Designing a minibinder against a Paenibacillus thioredoxin

A phenylalanine on a loop, with an arginine close by on either side, is the landmark of this site on the thiol reductase thioredoxin from Paenibacillus. The binder is an 84-residue miniprotein that meets it with a four-stranded sheet. All structures and effects on binding described here are computed predictions rather than measurements.

Target sequence: MKSLNSVEQVREEIQSKRLQLLLLKMHNCSVCEAVQPQTARLLEDYPQIAGAYIYVEDAPELASEYLIFTSPVLILFYEGKEVYRAARFIRFAELEQQLEGYASLLES

Starting binder: SVEFEGNEEAIIYPNKNAAYAAERAIRFLADIERRTGLDIDVDAFPFEDEQGRPNVFVNVYQSGSAETSRELAEKTLRLLESLQ

Structure prediction before any mutation:
Amino acid sequence: MKSLNSVEQVREEIQSKRLQLLLLKMHNCSVCEAVQPQTARLLEDYPQIAGAYIYVEDAPELASEYLIFTSPVLILFYEGKEVYRAARFIRFAELEQQLEGYASLLES
Amino acid sequence: SVEFEGNEEAIIYPNKNAAYAAERAIRFLADIERRTGLDIDVDAFPFEDEQGRPNVFVNVYQSGSAETSRELAEKTLRLLESLQ
């Protein structure tokens, strides 16, 4: 997954990609340590979906802009707009259903 | 470590055989689902922490109460401890 370290990089990534999955994580977050590599493995099956992560501490404006109250948070952006999110306890079967659905929209 | 919220729990446990431990946790919880009639949804997988140490992650959602989540977490932890 691509590493981002500023709100400007996040906005640029969201706008430049048709499908972007963003992981918002925090330091000292054991669940984040598990979720990130599993999310990366899932994205191997969806090369049309760009993957990136950011530590919220590096871009604290994101917390108020995207209403981040816990970690981790995964947000799926389709053509620059948030279309799905999962927070804290990520259900990977549900996440994959969303990824598959939006990935097939790109092919139509 | 164990975190709870409502009907969900997340367990992170150090284990040298984390892939095997994940498979055992899935089968264990599937057996509980069969015996009790609870709807249990499990995500379990190995990962390496920031120090490169192997751990198993187990996330459980179930149709019962928050107390049931605590009971399942305790049983799952005992299983994982037994696999060390």
């Amino acid at each position: 997954m691509k590493s981002l370290n500023s709100v400007e990089q996040v906005r640029e990534e969201i706008q430049s990609k048709r499908l972007q999955l963003l992981l918002l994580k925090m330091h000292n977050c054991s669940v984040c340590e598990a979720v990130q590599p599993q999310t990366a493995r899932l994205l191997e099956d969806y090369p049309q979906i760009a993957g990136a992560y950011i530590y919220v501490e590096d871009a604290p404006e994101l917390a108020s802009e995207y209403l981040i109250f816990t970690s981790p948070v995964l947000i799926l952006f389709y053509e620059g707009k948030e279309v799905y999110r999962a927070a804290r306890f990520i259900r990977f079967a549900e996440l994959e259903q969303q990824l598959e659905g939006y990935a097939s929209l790109l092919e139509s | 470590s164990v975190e709870f919220e409502g009907n969900e729990e997340a367990i992170i446990y150090p284990n040298k055989n984390a892939a095997y431990a994940a498979e055992r946790a899935i089968r264990f919880l599937a057996d509980i689902e069969r015996r009790t009639g609870l709807d249990i949804d499990v995500d379990a997988f190995p990962f390496e922490d920031e120090q490169g140490r192997p751990n198993v992650f187990v996330n459980v959602y179930q149709s019962g109460s928050a107390e049931t989540s605590r009971e399942l977490a305790e049983k799952t932890l005992r299983l994982l401890e037994s696999l060390q």

The landmark is target F89, in the loop running from R88 to R91. Binder E3, E5, E8 and A10 gather around it. Binder I12, F45, F47 and F57 face a helical stretch of the target from S30 to Q38, while D43 and N59 hydrogen-bond to the target's backbone. Each step mutates the best design so far and is compared with it.

Step 1. With I12V, predicted binding improves. On strand 2, valine rests against target S30 and V31 just as isoleucine does, with one carbon fewer. Elsewhere, binder E50 gains a hydrogen bond to target Y55, although binder D49 approaches the like-charged target E33. The smaller side chain may let the sheet settle more comfortably. I12V is carried forward.

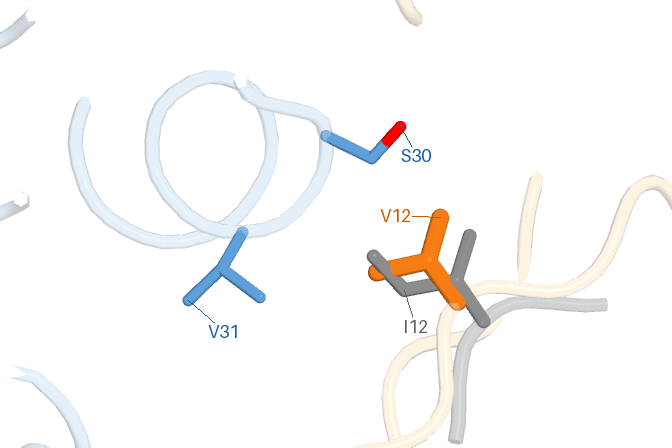
I12V beside target S30 and V31, with the old side chain gray, the new one orange and target residues blue. Each close-up shows one of several predicted models, with close polar atoms joined by dashes; the text counts only contacts that most of the models share.

Step 2. The computed verdict on E50K is weaker binding. In the best design so far, this loop glutamate forms a salt bridge with target K25, a hydrogen bond to Y55 and a backbone hydrogen bond with E33. Lysine still touches E33 but loses all three bonds, which apparently outweighs relieving the repulsion between E33 and the binder's acidic residues. E50 stays.

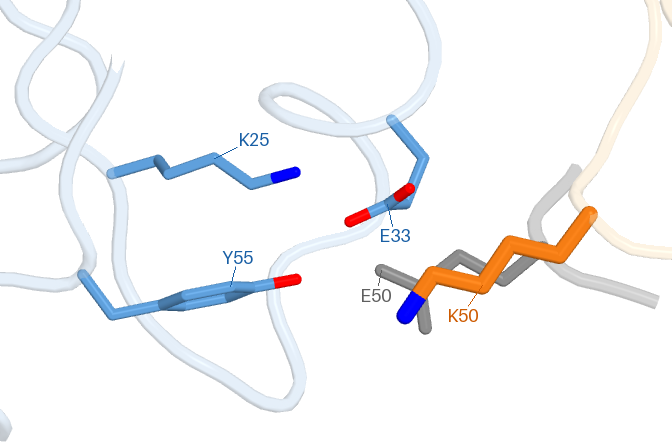
E50K with target K25, E33 and Y55.

Step 3. For D41W with D43K, the model expects binding to fall sharply. On strand 3, D41 pairs with target R91, while D43 lies against target F92 and hydrogen-bonds to its backbone. The variant cannot be placed reliably on the target. Tryptophan cannot form the salt bridge and lysine cannot accept a hydrogen bond, so either could be responsible. Both are dropped.

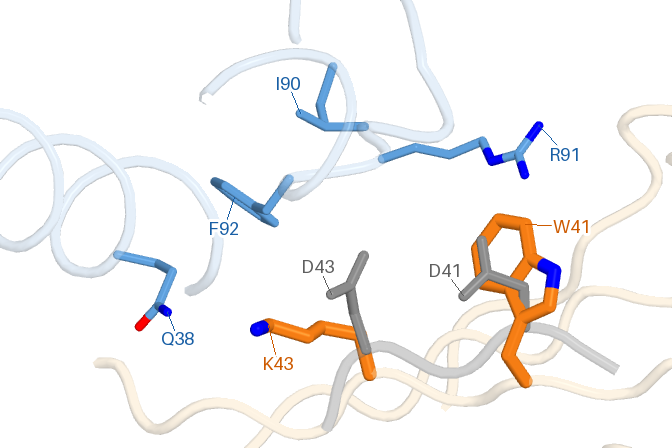
D41W and D43K laid onto the earlier design's pose, with target Q38, I90, R91 and F92.

Step 4. After A10L and E48K, modelled binding deteriorates greatly. A10 on strand 2 sits against target F89, whereas E48 on strand 3 only grazes target E33. No dependable arrangement of the complex emerges. Crowding by leucine is plausible, but this step cannot separate it from the charge reversal, and neither is kept.

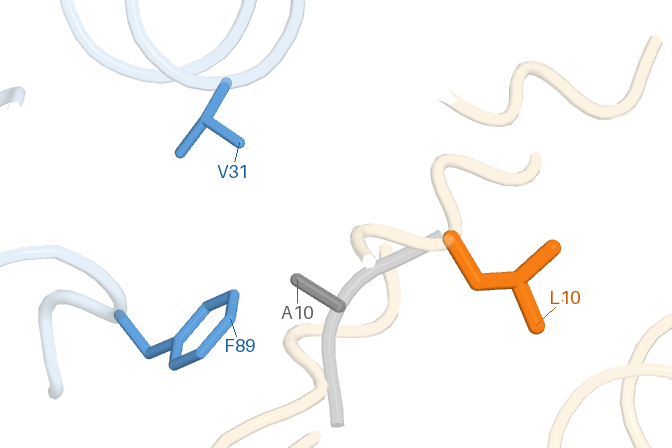
A10L with target V31 and F89.

Step 5. F45M with F47Y seems to hurt predicted binding badly. These strand 3 rings cover the target helix, F45 touching A34 and Q38 as well as F92, and F47 touching E33 and A34. One mutation removes a ring and the other adds a hydroxyl, leaving the binder's position uncertain and the cause unresolved. Both phenylalanines stay.

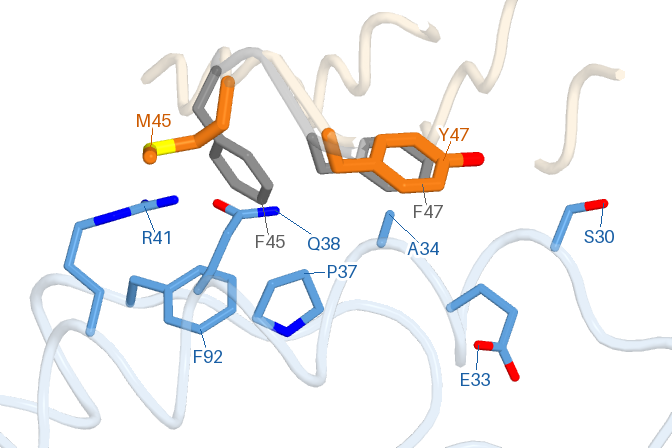
F45M and F47Y with target S30, E33, A34, P37, Q38, R41 and F92.

Step 6. The binder bearing D41E is predicted to engage the target about as tightly as the best design so far. Glutamate keeps the charge but is one carbon longer, and the salt bridge with target R91 fades to a glancing contact. That bridge therefore seems to contribute little, as is common for exposed charge pairs. D41 is retained.

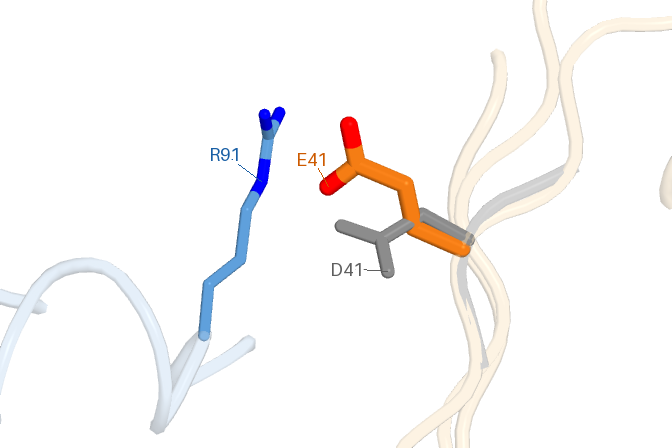
D41E with target R91.

Step 7. With E8D, predicted binding is essentially unaffected. The shorter acid on strand 2 stays against target F89 and picks up a salt bridge with R91, while binder F57 gains contact with target V31. Extra contacts in a model need not add up to a better interface. E8 is retained.

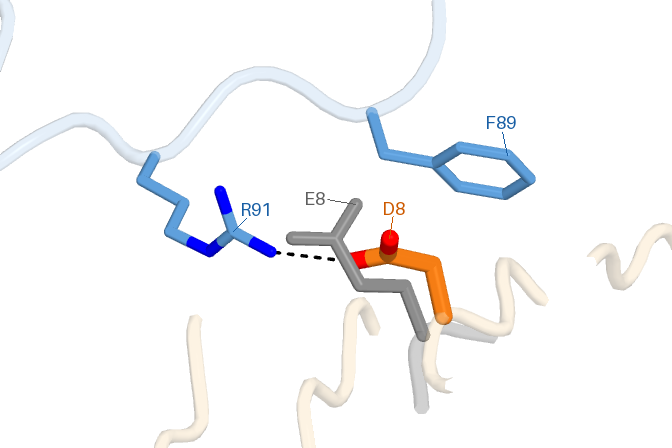
E8D with target F89 and R91.

Step 8. The computed verdict on F47R is much weaker binding. Phenylalanine lays a flat, nonpolar face over target E33 and A34. Arginine could in principle pair with E33, yet the model finds no convincing way to dock the variant. Covering this patch probably matters more than matching its charge, and F47 stays.

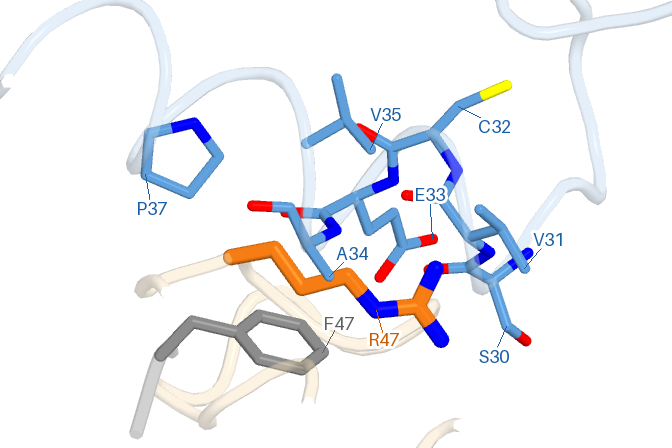
F47R laid onto the earlier design's pose, with target S30 through V35 and P37.

Step 9. For V12Y with F47Y, the model expects binding to fall steeply. The contacts of V12 with target S30 and V31, and of F47 with E33 and A34, give way to an uncertain complex. Tyrosine may be too large at position 12. F47Y, shared with step 5, is also suspect, but neither step isolates it. Both mutations are discarded.

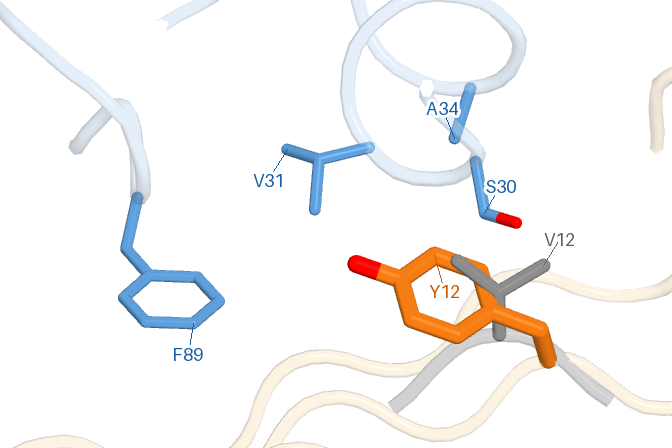
V12Y with target S30, V31, A34 and F89.

Step 10. After E8D and D43L, modelled binding deteriorates severely, and the binder has no trustworthy placement. E8D, beside target F89, is neutral alone, which points to D43L or to the combination. Leucine resembles aspartate in shape but has no side-chain oxygen to bond with the backbone of target F92. The pair is set aside.

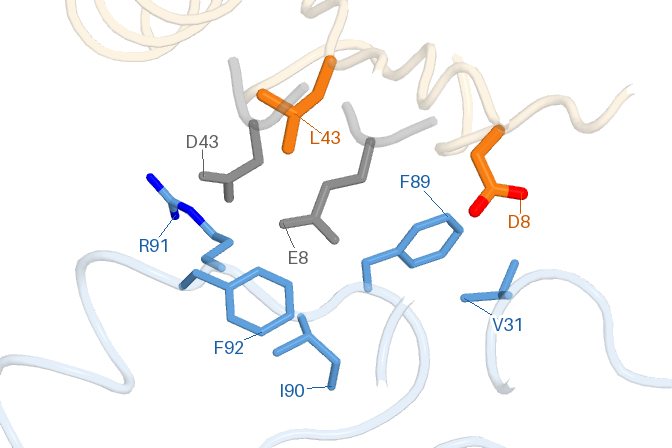
E8D and D43L laid onto the earlier design's pose, with target V31, F89, I90, R91 and F92.

Step 11. A10L alone seems to hurt predicted binding badly. Alanine's methyl group lets target F89 lie close to the sheet, and with leucine no reliable complex forms in the model. The likely reason is that leucine fills space the ring needs. This mutation is enough to account for step 4 without E48K. A10 stays.

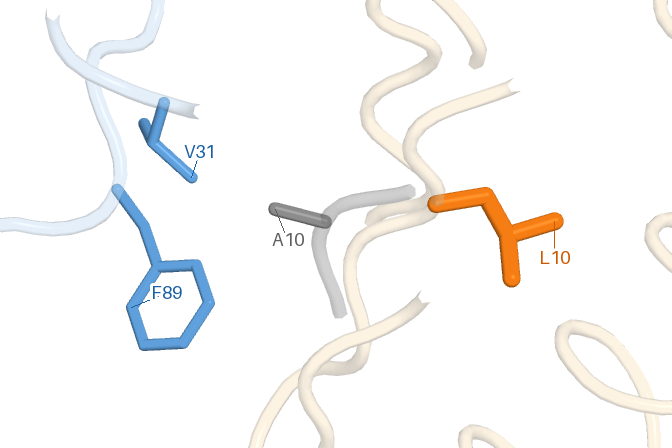
A10L laid onto the earlier design's pose, with target V31 and F89.

Step 12. The binder bearing S1L and E3W is predicted to engage the target less tightly than the best design so far. On strand 1, position 1 only brushes target S30 either way. W3 keeps contact with target F89 and reaches S30 and V31, but gives up the salt bridge with R88. Binder F57 gains contact with target V31 as V12 loses it, and E50 loses its bond to target Y55. The bulky ring may disturb its neighbours, though it is not tested alone. Neither mutation is kept.

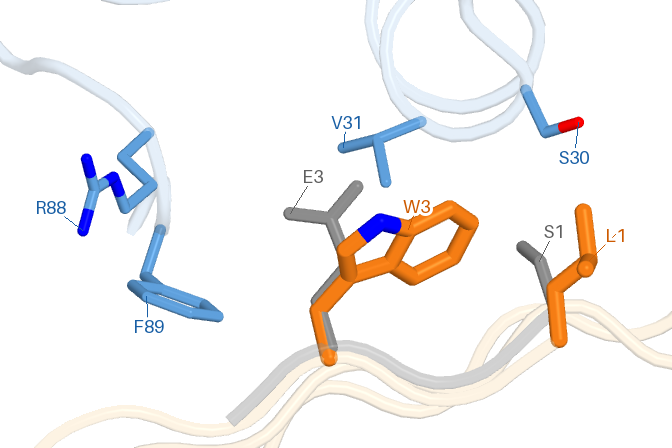
S1L and E3W with target S30, V31, R88 and F89.

Step 13. With F45G, predicted binding suffers heavily. The ring spanning target A34, Q38 and F92 disappears, and the model can no longer seat the binder with any certainty. Glycine probably leaves a gap in the interface, and its flexibility may also loosen the strand. F45 stays.

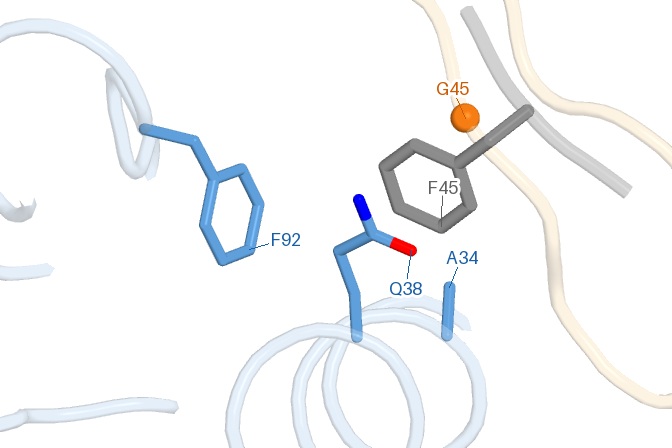
F45G laid onto the earlier design's pose, with target A34, Q38 and F92.

Step 14. The computed verdict on E5D with N59I is much weaker binding. E5 on strand 1 pairs with target R88 and touches F89, while N59 on strand 4 hydrogen-bonds to the backbone of target I90. Aspartate has less reach, and isoleucine has no polar side-chain group. With the docking unresolved, either could explain the loss, and both are dropped.

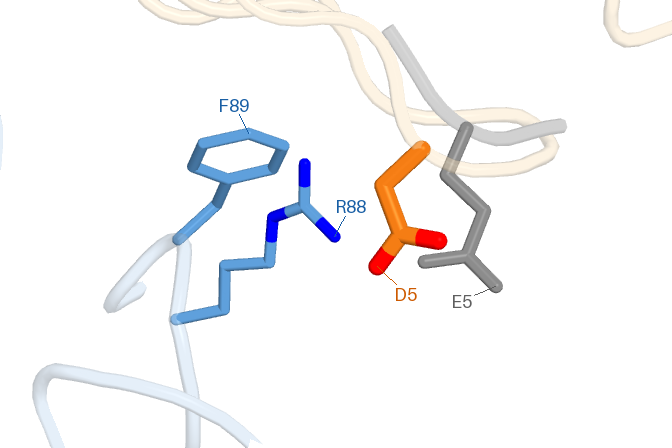
E5D with target R88 and F89.

Step 15. For F47L, the model expects binding to fall sharply. Leucine remains hydrophobic but yields no well-defined complex. The surface over target E33 and A34 appears to need the breadth or flatness of the ring as well as its nonpolar character. F47 is retained.

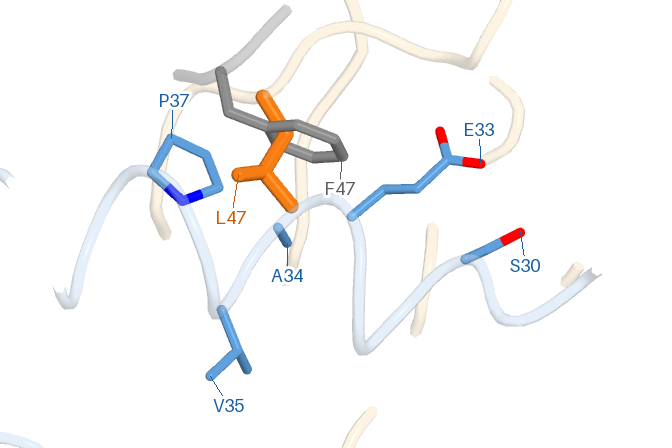
F47L laid onto the earlier design's pose, with target S30, E33, A34, V35 and P37.

Step 16. After F4I and L72I, modelled binding improves. F4 on strand 1 only skims target R88 and F89, and I4 makes no lasting contact. Position 72, on helix 2, has none before or after. The contacts do not explain the gain, though repacking behind the sheet is possible. Both mutations are carried forward, with neither credited alone.

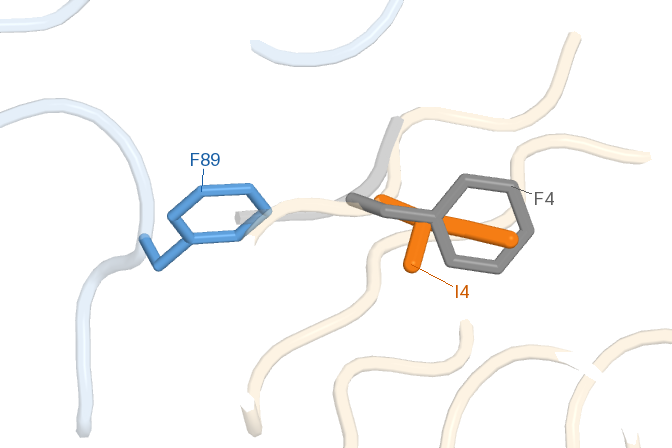
F4I with target F89.

Step 17. F47M seems to hurt predicted binding severely. Methionine still reaches target E33 and A34, but the binder shifts on the target. As with arginine and leucine, a side chain without a ring seems unable to support the same fit. F47 stays.

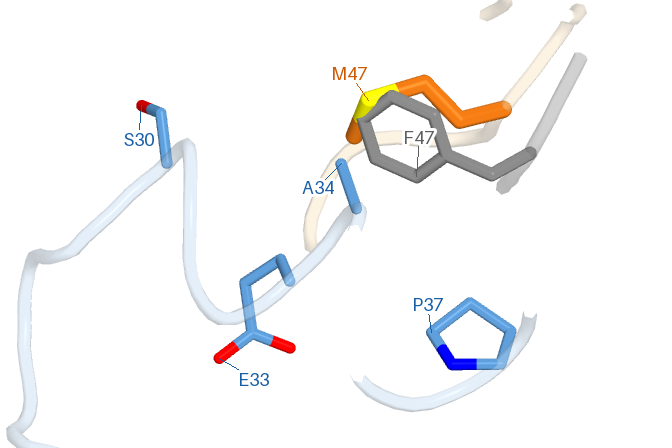
F47M with target S30, E33, A34 and P37.

Step 18. The binder bearing E9F is predicted to engage the target far more tightly than the best design so far. Both side chains make only marginal contact with target F89, so direct contacts do not explain this. Side chains alternate faces along a strand, and position 9 lies between the target-facing E8 and A10, so phenylalanine might steady strand 2 from behind. E9F is carried forward.

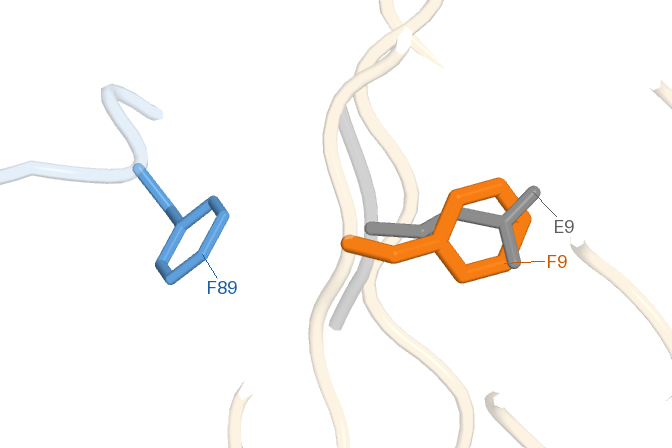
E9F with target F89.

Step 19. With F45M alone, predicted binding suffers. Methionine keeps contact with target Q38 but loses A34 and F92. The loss is milder than with glycine, as expected if methionine partly fills the ring's space. It is also milder than in step 5, suggesting that F47Y adds harm there, although the background design has since changed. F45 stays.

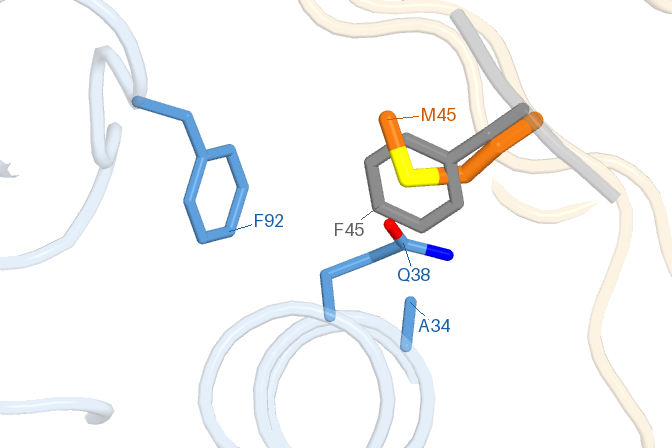
F45M with target A34, Q38 and F92.

The best design overall comes from step 18. It carries F4I, E9F, I12V and L72I, has a confidently modelled interface, and is predicted to bind far better than the start.

Final binder: SVEIEGNEFAIVYPNKNAAYAAERAIRFLADIERRTGLDIDVDAFPFEDEQGRPNVFVNVYQSGSAETSREIAEKTLRLLESLQ

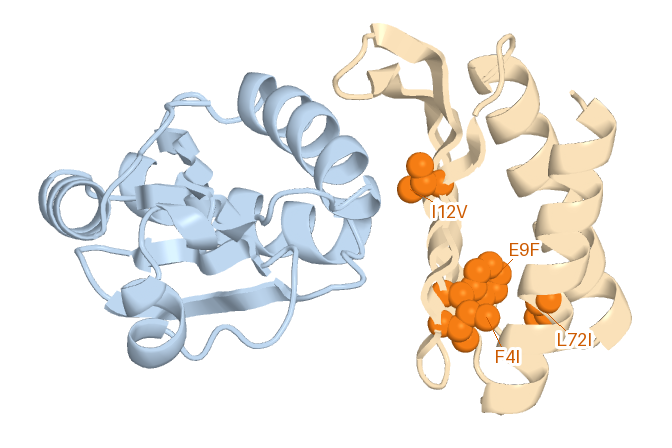
The whole final complex, with the target pale blue, the binder pale orange and side chains that differ from the start as orange spheres.

For this target, the predictions favor a sheet with small side chains in one region and broad rings in another. Alanine at binder position 10 appears to leave room for target F89, and valine at 12 suits target S30 and V31. Phenylalanines at 45 and 47 cover the target helix around A34, with F45 also reaching target F92. Positions with little direct contact matter too: the model prefers phenylalanine at 9 and the pair of isoleucines at 4 and 72.

Among polar residues, the predictions favor glutamate over lysine at binder position 50. They also support keeping D43 and N59 bonded to the target's backbone, and E3 and E5 paired with target R88, although that evidence comes from double mutations. Either acid serves at binder positions 8 and 41, near target R91. The changes to avoid are added bulk at position 10, loss of either ring at 45 or 47 and, less certainly, side chains that cannot hydrogen-bond to the backbone of target I90 and F92.